Mutations in a minibinder designed against a DUF4019 domain-containing protein

The target was a DUF4019 domain-containing protein from Acidobacteriota.

Target sequence: MPAGAQTVLDASIEDIDAGRYEKLYQEAADEWRQSATLEQSETTLRTLHEKLGSVRVRDFETAREEQTSTAPIPGHSLIVIYQTSFERGRGMETFTLVEHGGRWYLARYFVSSTALK

Starting binder sequence: MTERERRRALRIADMLYEAYRRAKERGDNEAAQIAGDFYIVLRVMARSGVRISESAYEVKREFAARQ

In silico complex, binder last:
Amino acid sequence: MPAGAQTVLDASIEDIDAGRYEKLYQEAADEWRQSATLEQSETTLRTLHEKLGSVRVRDFETAREEQTSTAPIPGHSLIVIYQTSFERGRGMETFTLVEHGGRWYLARYFVSSTALK
Amino acid sequence: MTERERRRALRIADMLYEAYRRAKERGDNEAAQIAGDFYIVLRVMARSGVRISESAYEVKREFAARQ
Repeated sequence: MPAGAQTVLDASIEDIDAGRYEKLYQEAADEWRQSATLEQSETTLRTLHEKLGSVRVRDFETAREEQTSTAPIPGHSLIVIYQTSFERGRGMETFTLVEHGGRWYLARYFVSSTALK
Repeated sequence: MTERERRRALRIADMLYEAYRRAKERGDNEAAQIAGDFYIVLRVMARSGVRISESAYEVKREFAARQ
């Protein structure tokens, strides 16, 4: 994993776990801010936390570095997947990072869980 | 993951990409977000050889079919 990408991933995880959603949003890729407002992003992240609770264990599943020309995130990207145990259920967290101008940014964060029904 | 499982996963990923495109064309940003997320996850898991549960396939396939 590129060192810059690892740094951004670690910072993103810390911000999510600490509930620092505005910081996460302001430091995210342009692609994130183009797809959602701050308010929409905070609402989504707070709802996830309300339904699932805090993370207990984050188990690494896979990471894949890609170069693609197609949506939703074209360019040089790194997708990292965890199998995560939360207080109220299990889920899969997917982080999509993108490289722009030699720097890495979080472009998408997605959680799937049966506990979100 | 077997080759058969990988081909199935990638076929469903293609359906999700098509659903993403249709949602974008009609201006449905919520559906486009969901389809895009499902597409990325399924594509990465298939290419990484990570097994995908039947319930995870069914959720994604049914979503794509509704788009």

All structures and effects on binding described here came from computation rather than experiment.

Round 1 introduced F38N, Y39F and R43K into the second helix of the starting binder, the initial reference. F38 had rested on target F110, Y39 on target P72, and R43 had formed a salt bridge with target E66. The mutations were predicted to impair binding. N38 and F39 kept their partners, but K43 made no steady contact. Elsewhere, binder Q33 lost its hydrogen bond to target R108 and binder V50 left target T62, while binder M45 gained target E61 and I81. These mixed changes singled out no cause.

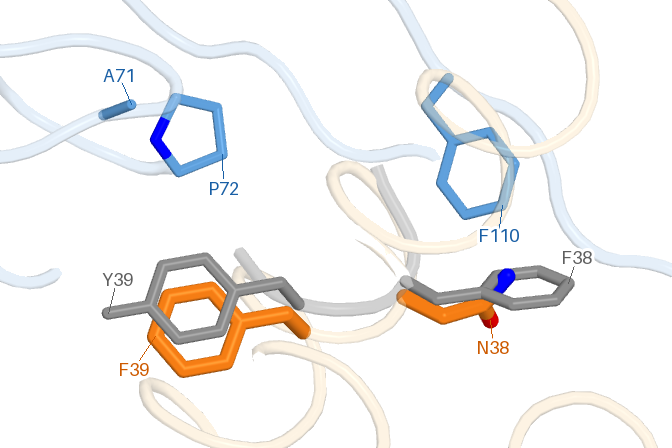
Y39F and F38N near target A71, P72 and F110, with old side chains in gray, new ones in orange and target residues in blue. These views use one predicted model apiece and draw its polar contacts as dashes; the discussion ignores those that don't recur across predictions.

Round 2 combined Y17H in the first helix with I40V and V44P in the second. Y17 had touched target T70, I40 target P72 and I79, and V44 target R64, I79 and I81. Binding was predicted to be greatly impaired, and no reliable complex emerged. Proline lacks the backbone NH needed within a helix and may have distorted this one.

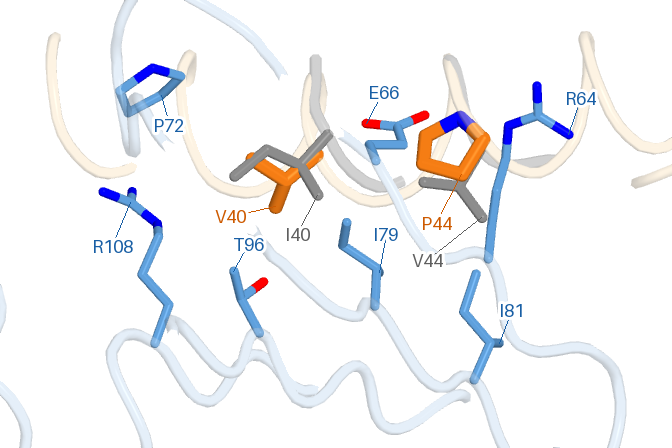
I40V and V44P, overlaid on the reference pose, near target R64, P72, I79 and I81.

Round 3 tested V41Q, M45L and S48N, which face the target's strands. V41 had packed against target T94 and F110, M45 against M92, and S48 had hydrogen-bonded to T62. This set was predicted to improve binding and became the reference. Q41 hydrogen-bonded to target T94 and S112 while touching M92 and F110, and L45 covered both I81 and M92. N48 bonded to target T62, R64 and the A63 backbone, although binder R47 lost its backbone bond to R64. The longer amides probably reached polar groups that valine and serine could not, but the three contributions could not be separated.

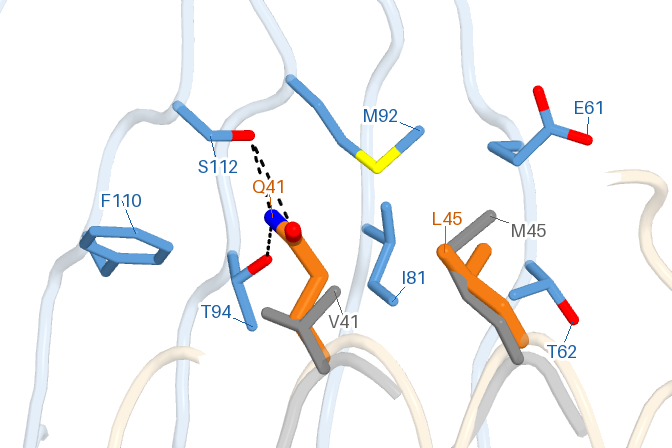
V41Q and M45L beside target I81, M92, T94, F110 and S112.

Round 4 made Q33N, I40T and R47K in the second helix. The backbone of Q33 had bonded to target R108, I40 had lain against P72 and I79, and R47 against the similarly charged R64. Predicted binding was essentially unchanged, so the reference stayed. N33 bonded to the target S35 backbone and packed on R108, T40 touched only I79, and K47 behaved like arginine. A gain at 33 may have offset a loss at 40.

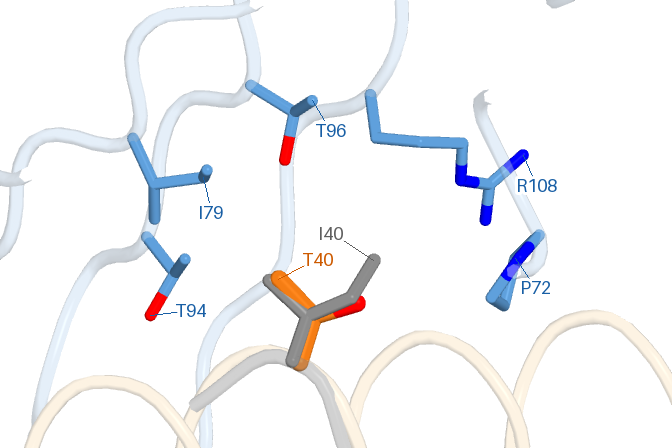
I40T near target P72, I79 and T96.

Round 5 brought R47G, N48S and, in the loop after the second helix, V50L. R47 had leaned on target R64, N48 had bonded to T62, A63 and R64, and V50 had touched E61 and T62. The model predicted impaired binding. G47 made a backbone bond to target R64 and L50 kept valine's partners, but S48 reached only T62. The smaller hydrogen-bond network and glycine's weak helix propensity were both plausible causes.

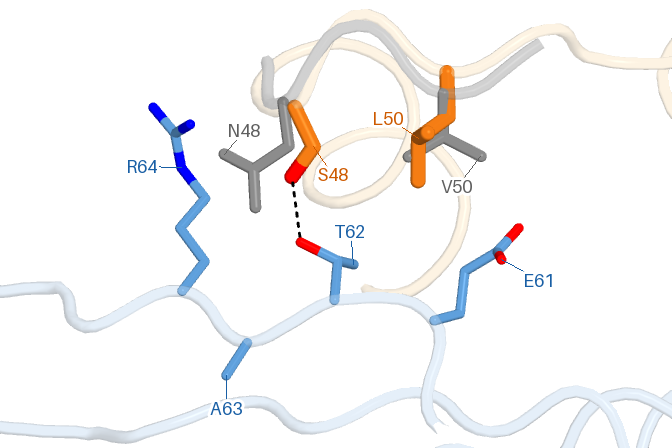
N48S and V50L beside target E61, T62, A63 and R64.

Round 6 comprised Y20F in the first helix, I40F and Q41N. Y20 had rested on target loop residues A71 and P72, I40 on P72 and I79, and Q41 had bonded to T94 and S112. Together they were predicted to impair binding severely, leaving no trustworthy pose. Phenylalanine may have crowded position 40, or asparagine fallen short of glutamine's partners.

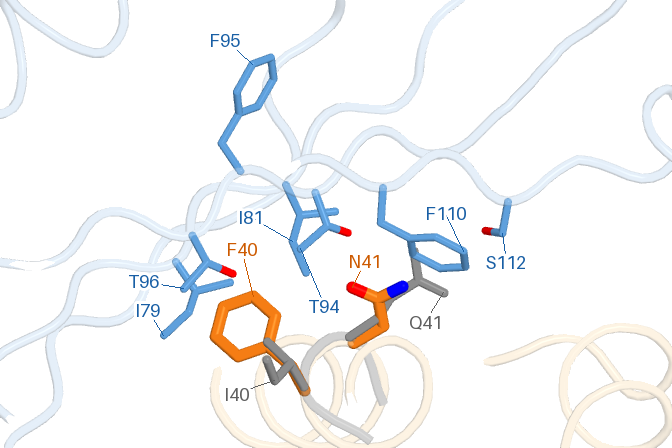
I40F and Q41N, superimposed on the reference pose, near target I79, T94, F110 and S112.

Round 7 joined F38Y to Q33N and R47K. F38 had contacted target F110, Q33 target R108, and R47 target R64. With binding predicted to improve, this variant became the reference. Y38 stayed on F110, K47 stayed on R64, and N33 again engaged the target S35 backbone and R108. The comparison with round 4 suggested a benefit from adding Y38, retaining I40, or both, though the tyrosine showed no new contact to explain it.

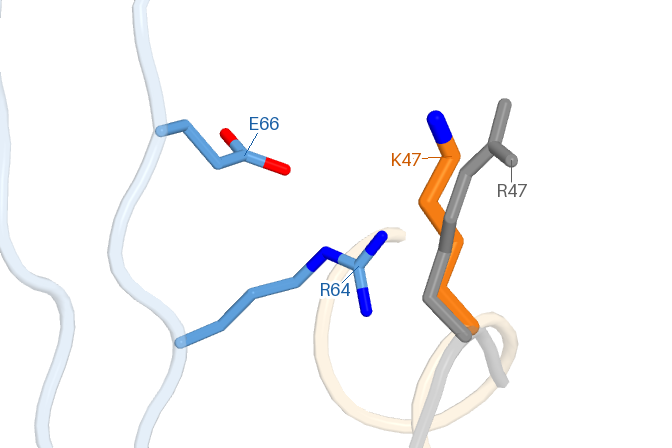
R47K beside target R64 and E66.

Round 8 tested I12L in the first helix with I40T and R43E. I12 had made no steady contact, I40 had touched target P72 and I79, and R43 had paired with E66. No real change in binding was predicted, and the reference was kept. L12 made no steady contact either, T40 lost target P72, and E43 sat near the like charge of E66, while binder Y17 picked up target T70 and A71. The salt bridge therefore seemed dispensable, unless the Y17 contacts compensated.

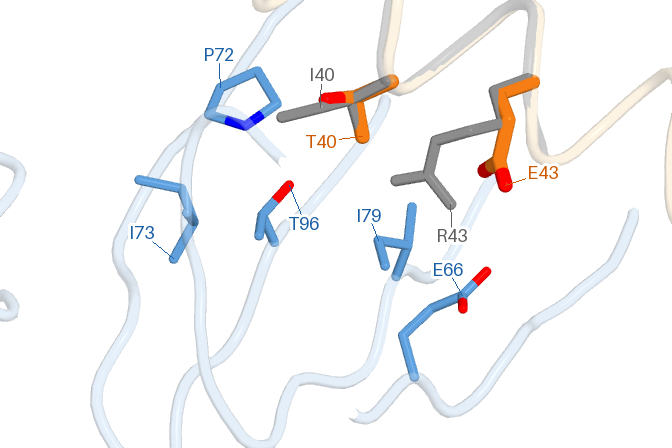
I40T and R43E near target E66, P72 and I79.

Round 9 introduced Y20I, L45K and N48D. Y20 had covered target A71 and P72, L45 had covered I81 and M92, and N48 had bonded to T62, A63 and R64. The prediction was for greatly impaired binding, without a dependable pose. Lysine likely suited the nonpolar patch poorly, and aspartate cannot donate side-chain hydrogen bonds as asparagine does.

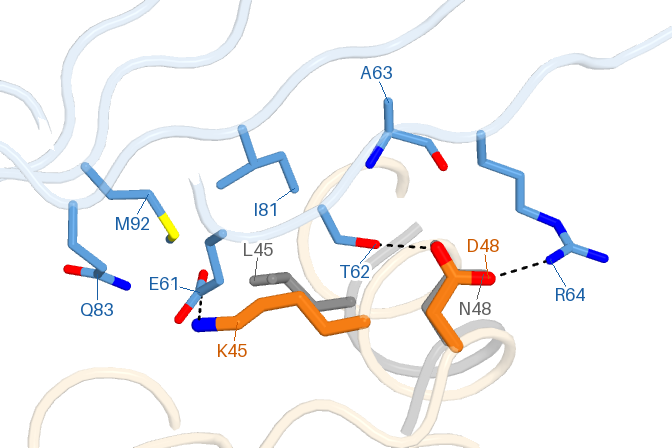
N48D and L45K near target T62, A63, R64, I81 and M92.

Round 10 made D37G, Q41L and L45F along the second helix. D37 had formed a salt bridge with target R108 and touched F110, Q41 had bonded to T94 and S112, and L45 had packed against I81 and M92. These were predicted to impair binding sharply, and the binder could not be placed with confidence. Removing two polar anchors while adding bulk at 45 was a possible explanation.

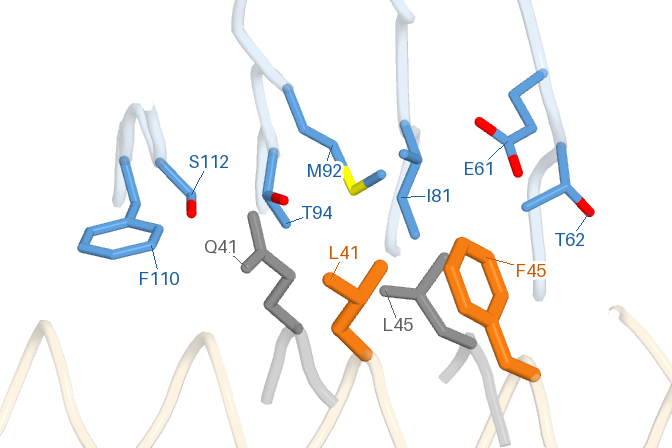
Q41L and L45F near target I81, M92, T94 and S112.

In round 11, D37A, Y39A and Q41N replaced the binder's partners for target R108, P72 and the T94/S112 pair, respectively. Binding was again predicted to be severely impaired, with no credible complex. All three side chains were shortened, which probably removed too much contact at once.

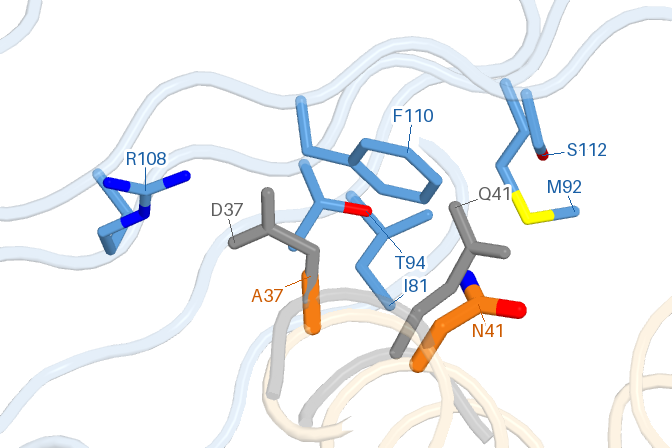
Q41N and D37A, laid onto the reference pose, near target T94, R108, F110 and S112.

Round 12 combined L10D and Y20H in the first helix with I34L in the second. Of the old residues, only Y20 had steady partners, target A71 and P72. Predicted binding stayed about level, and the reference stood. D10 made no steady contact, H20 kept P72, L34 reached target F110, and binder Y17 gained T70 and A71. The histidine ring apparently stood in for tyrosine, perhaps helped by the added packing.

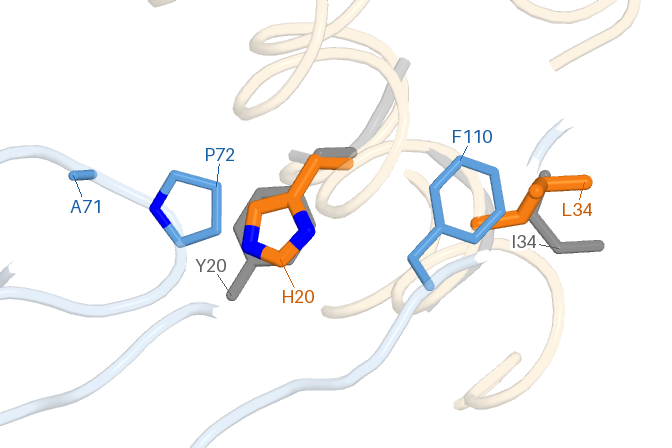
Y20H and I34L near target A71, P72 and F110.

Round 13 paired Y20H with V44L and L45E. Y20 had lain on target A71 and P72, V44 among R64, I79 and I81, and L45 on I81 and M92. The trio was predicted to impair binding greatly and gave no reliable pose. Since H20 had been tolerated in round 12, the likelier causes were extra bulk at 44 and a charge against the nonpolar patch at 45.

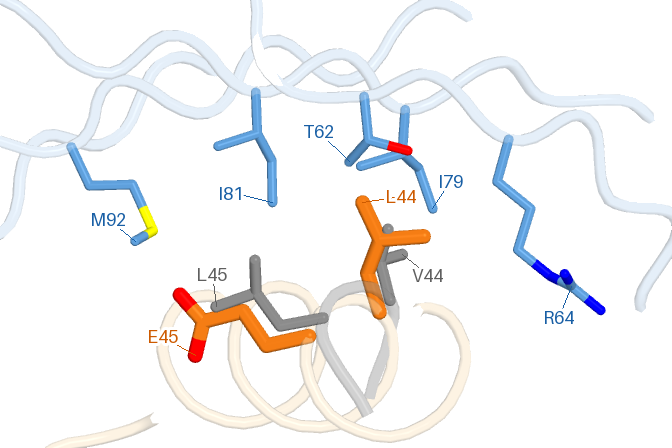
V44L and L45E near target R64, I79, I81 and M92.

Round 14 tested Y20W, D37M and Q41R. Y20 had touched target A71 and P72, D37 had paired with R108, and Q41 had bonded to T94 and S112. Heavily impaired binding was predicted, and the placement was uncertain. Losing the acid while adding a cation near target R108 may have been unfavorable, as may the larger ring at 20.

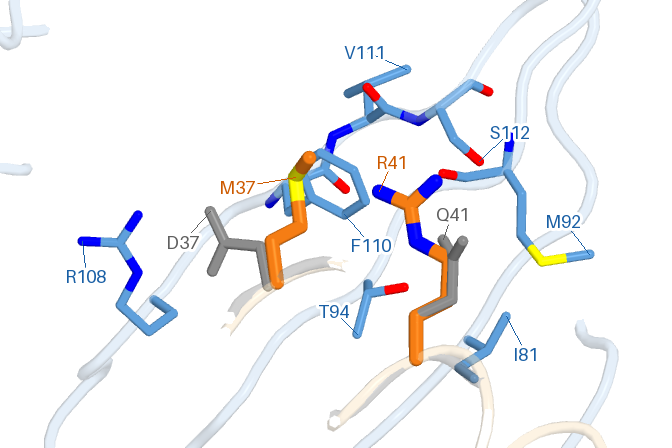
Q41R and D37M, overlaid on the reference pose, near target T94, R108, F110 and S112.

Round 15 introduced Y20K, Y38F and V50I, whose old side chains had met target A71 and P72, F110, and E61 and T62, respectively. They were predicted to impair binding. F38 added target S112, I50 kept valine's partners, and binder I34 and D37 gained packing on target F110 and R108. However, K20 had no steady partner, binder Y39 left P72, and binder N33 lost S35 and R108. Weaker coverage of the target loop may have contributed.

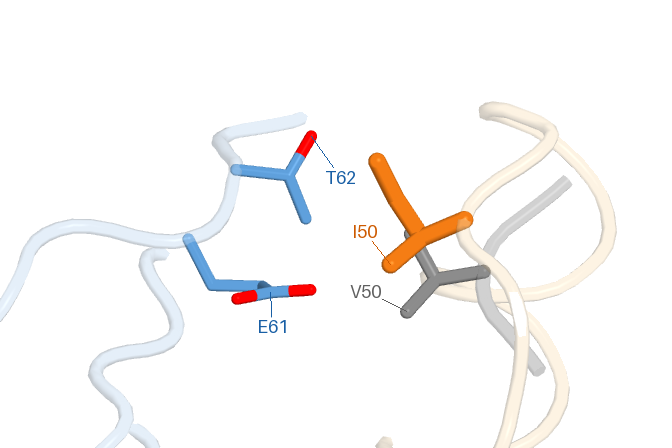
V50I beside target E61 and T62.

Round 16 made Y38V, R43Y and V44I. Y38 had packed on target F110, R43 had paired with E66, and V44 had touched R64, I79 and I81. Binding was predicted to be impaired. V38 and I44 retained those partners, Y43 only grazed E66, and binder Y17 gained target T70 and A71. As the salt bridge had seemed dispensable in round 8, a poorer fit at 38 or 44 was plausible, although the contacts did not show it.

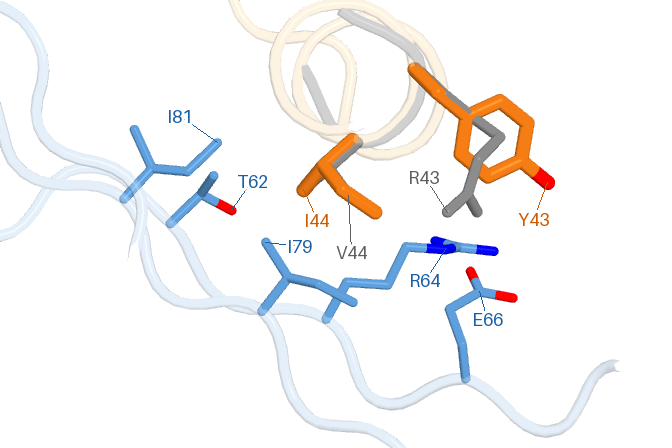
V44I and R43Y near target R64, E66, I79 and I81.

Round 17 comprised N33Q, D37N and K47E. N33 had engaged target S35 and R108, D37 had paired with R108, and K47 had rested on R64. The variant was predicted to impair binding. Q33 kept only a backbone bond to R108, and N37 replaced the salt bridge with a neutral hydrogen bond. E47 gained a salt bridge to target R64, binder R43 neared that same positive charge, and binder I40 touched R108. The losses at 33 and 37 may have outweighed the new ion pair.

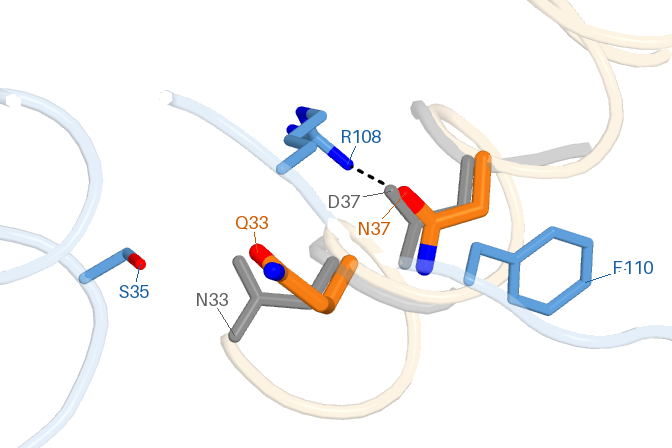
D37N and N33Q beside target S35, R108 and F110.

Round 18 tested I40D, N48Q and V50E. I40 had contacted target P72 and I79, N48 had bonded to T62, A63 and R64, and V50 had touched E61 and T62. The computation predicted impaired binding. All three kept their partners, and binder Y17 gained target T70. The cost probably came from placing D40 on a nonpolar surface and E50 beside the acidic target E61.

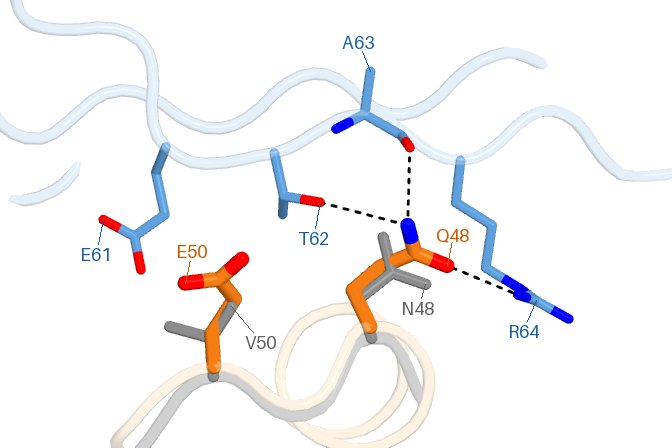
N48Q and V50E near target E61, T62, A63 and R64.

The best design overall was that of round 7, carrying V41Q, M45L and S48N together with Q33N, F38Y and R47K. It had a confidently modelled interface and was predicted to improve binding greatly over the start.

Final binder sequence: MTERERRRALRIADMLYEAYRRAKERGDNEAANIAGDYYIQLRVLAKNGVRISESAYEVKREFAARQ

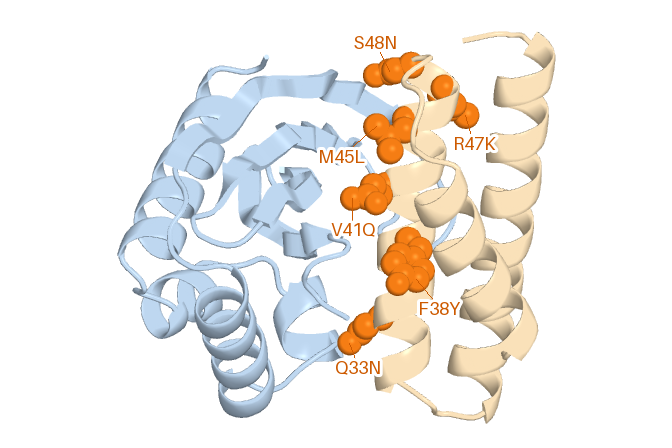
The final complex, with the target in pale blue, the binder in pale orange and side chains that differ from the start as orange spheres.

Overall, the predictions favored an interface carried by the binder's second helix, although every position was varied alongside others. They favored aliphatic I40, V44 and L45 over target I79, I81 and M92, with aromatic rings at 20 and 39 against target P72 and at 38 against F110. The preferred polar anchors were D37 for target R108, Q41 for T94 and S112, N48 for T62, A63 and R64, and possibly N33 for the S35 backbone. The charge at 43 appeared less important, and threonine at 40 and histidine at 20 were tolerated. The predictions argued against proline or larger residues at 44, charge or an aromatic ring at 40 and 45, an acid at 50, and giving up D37 or Q41.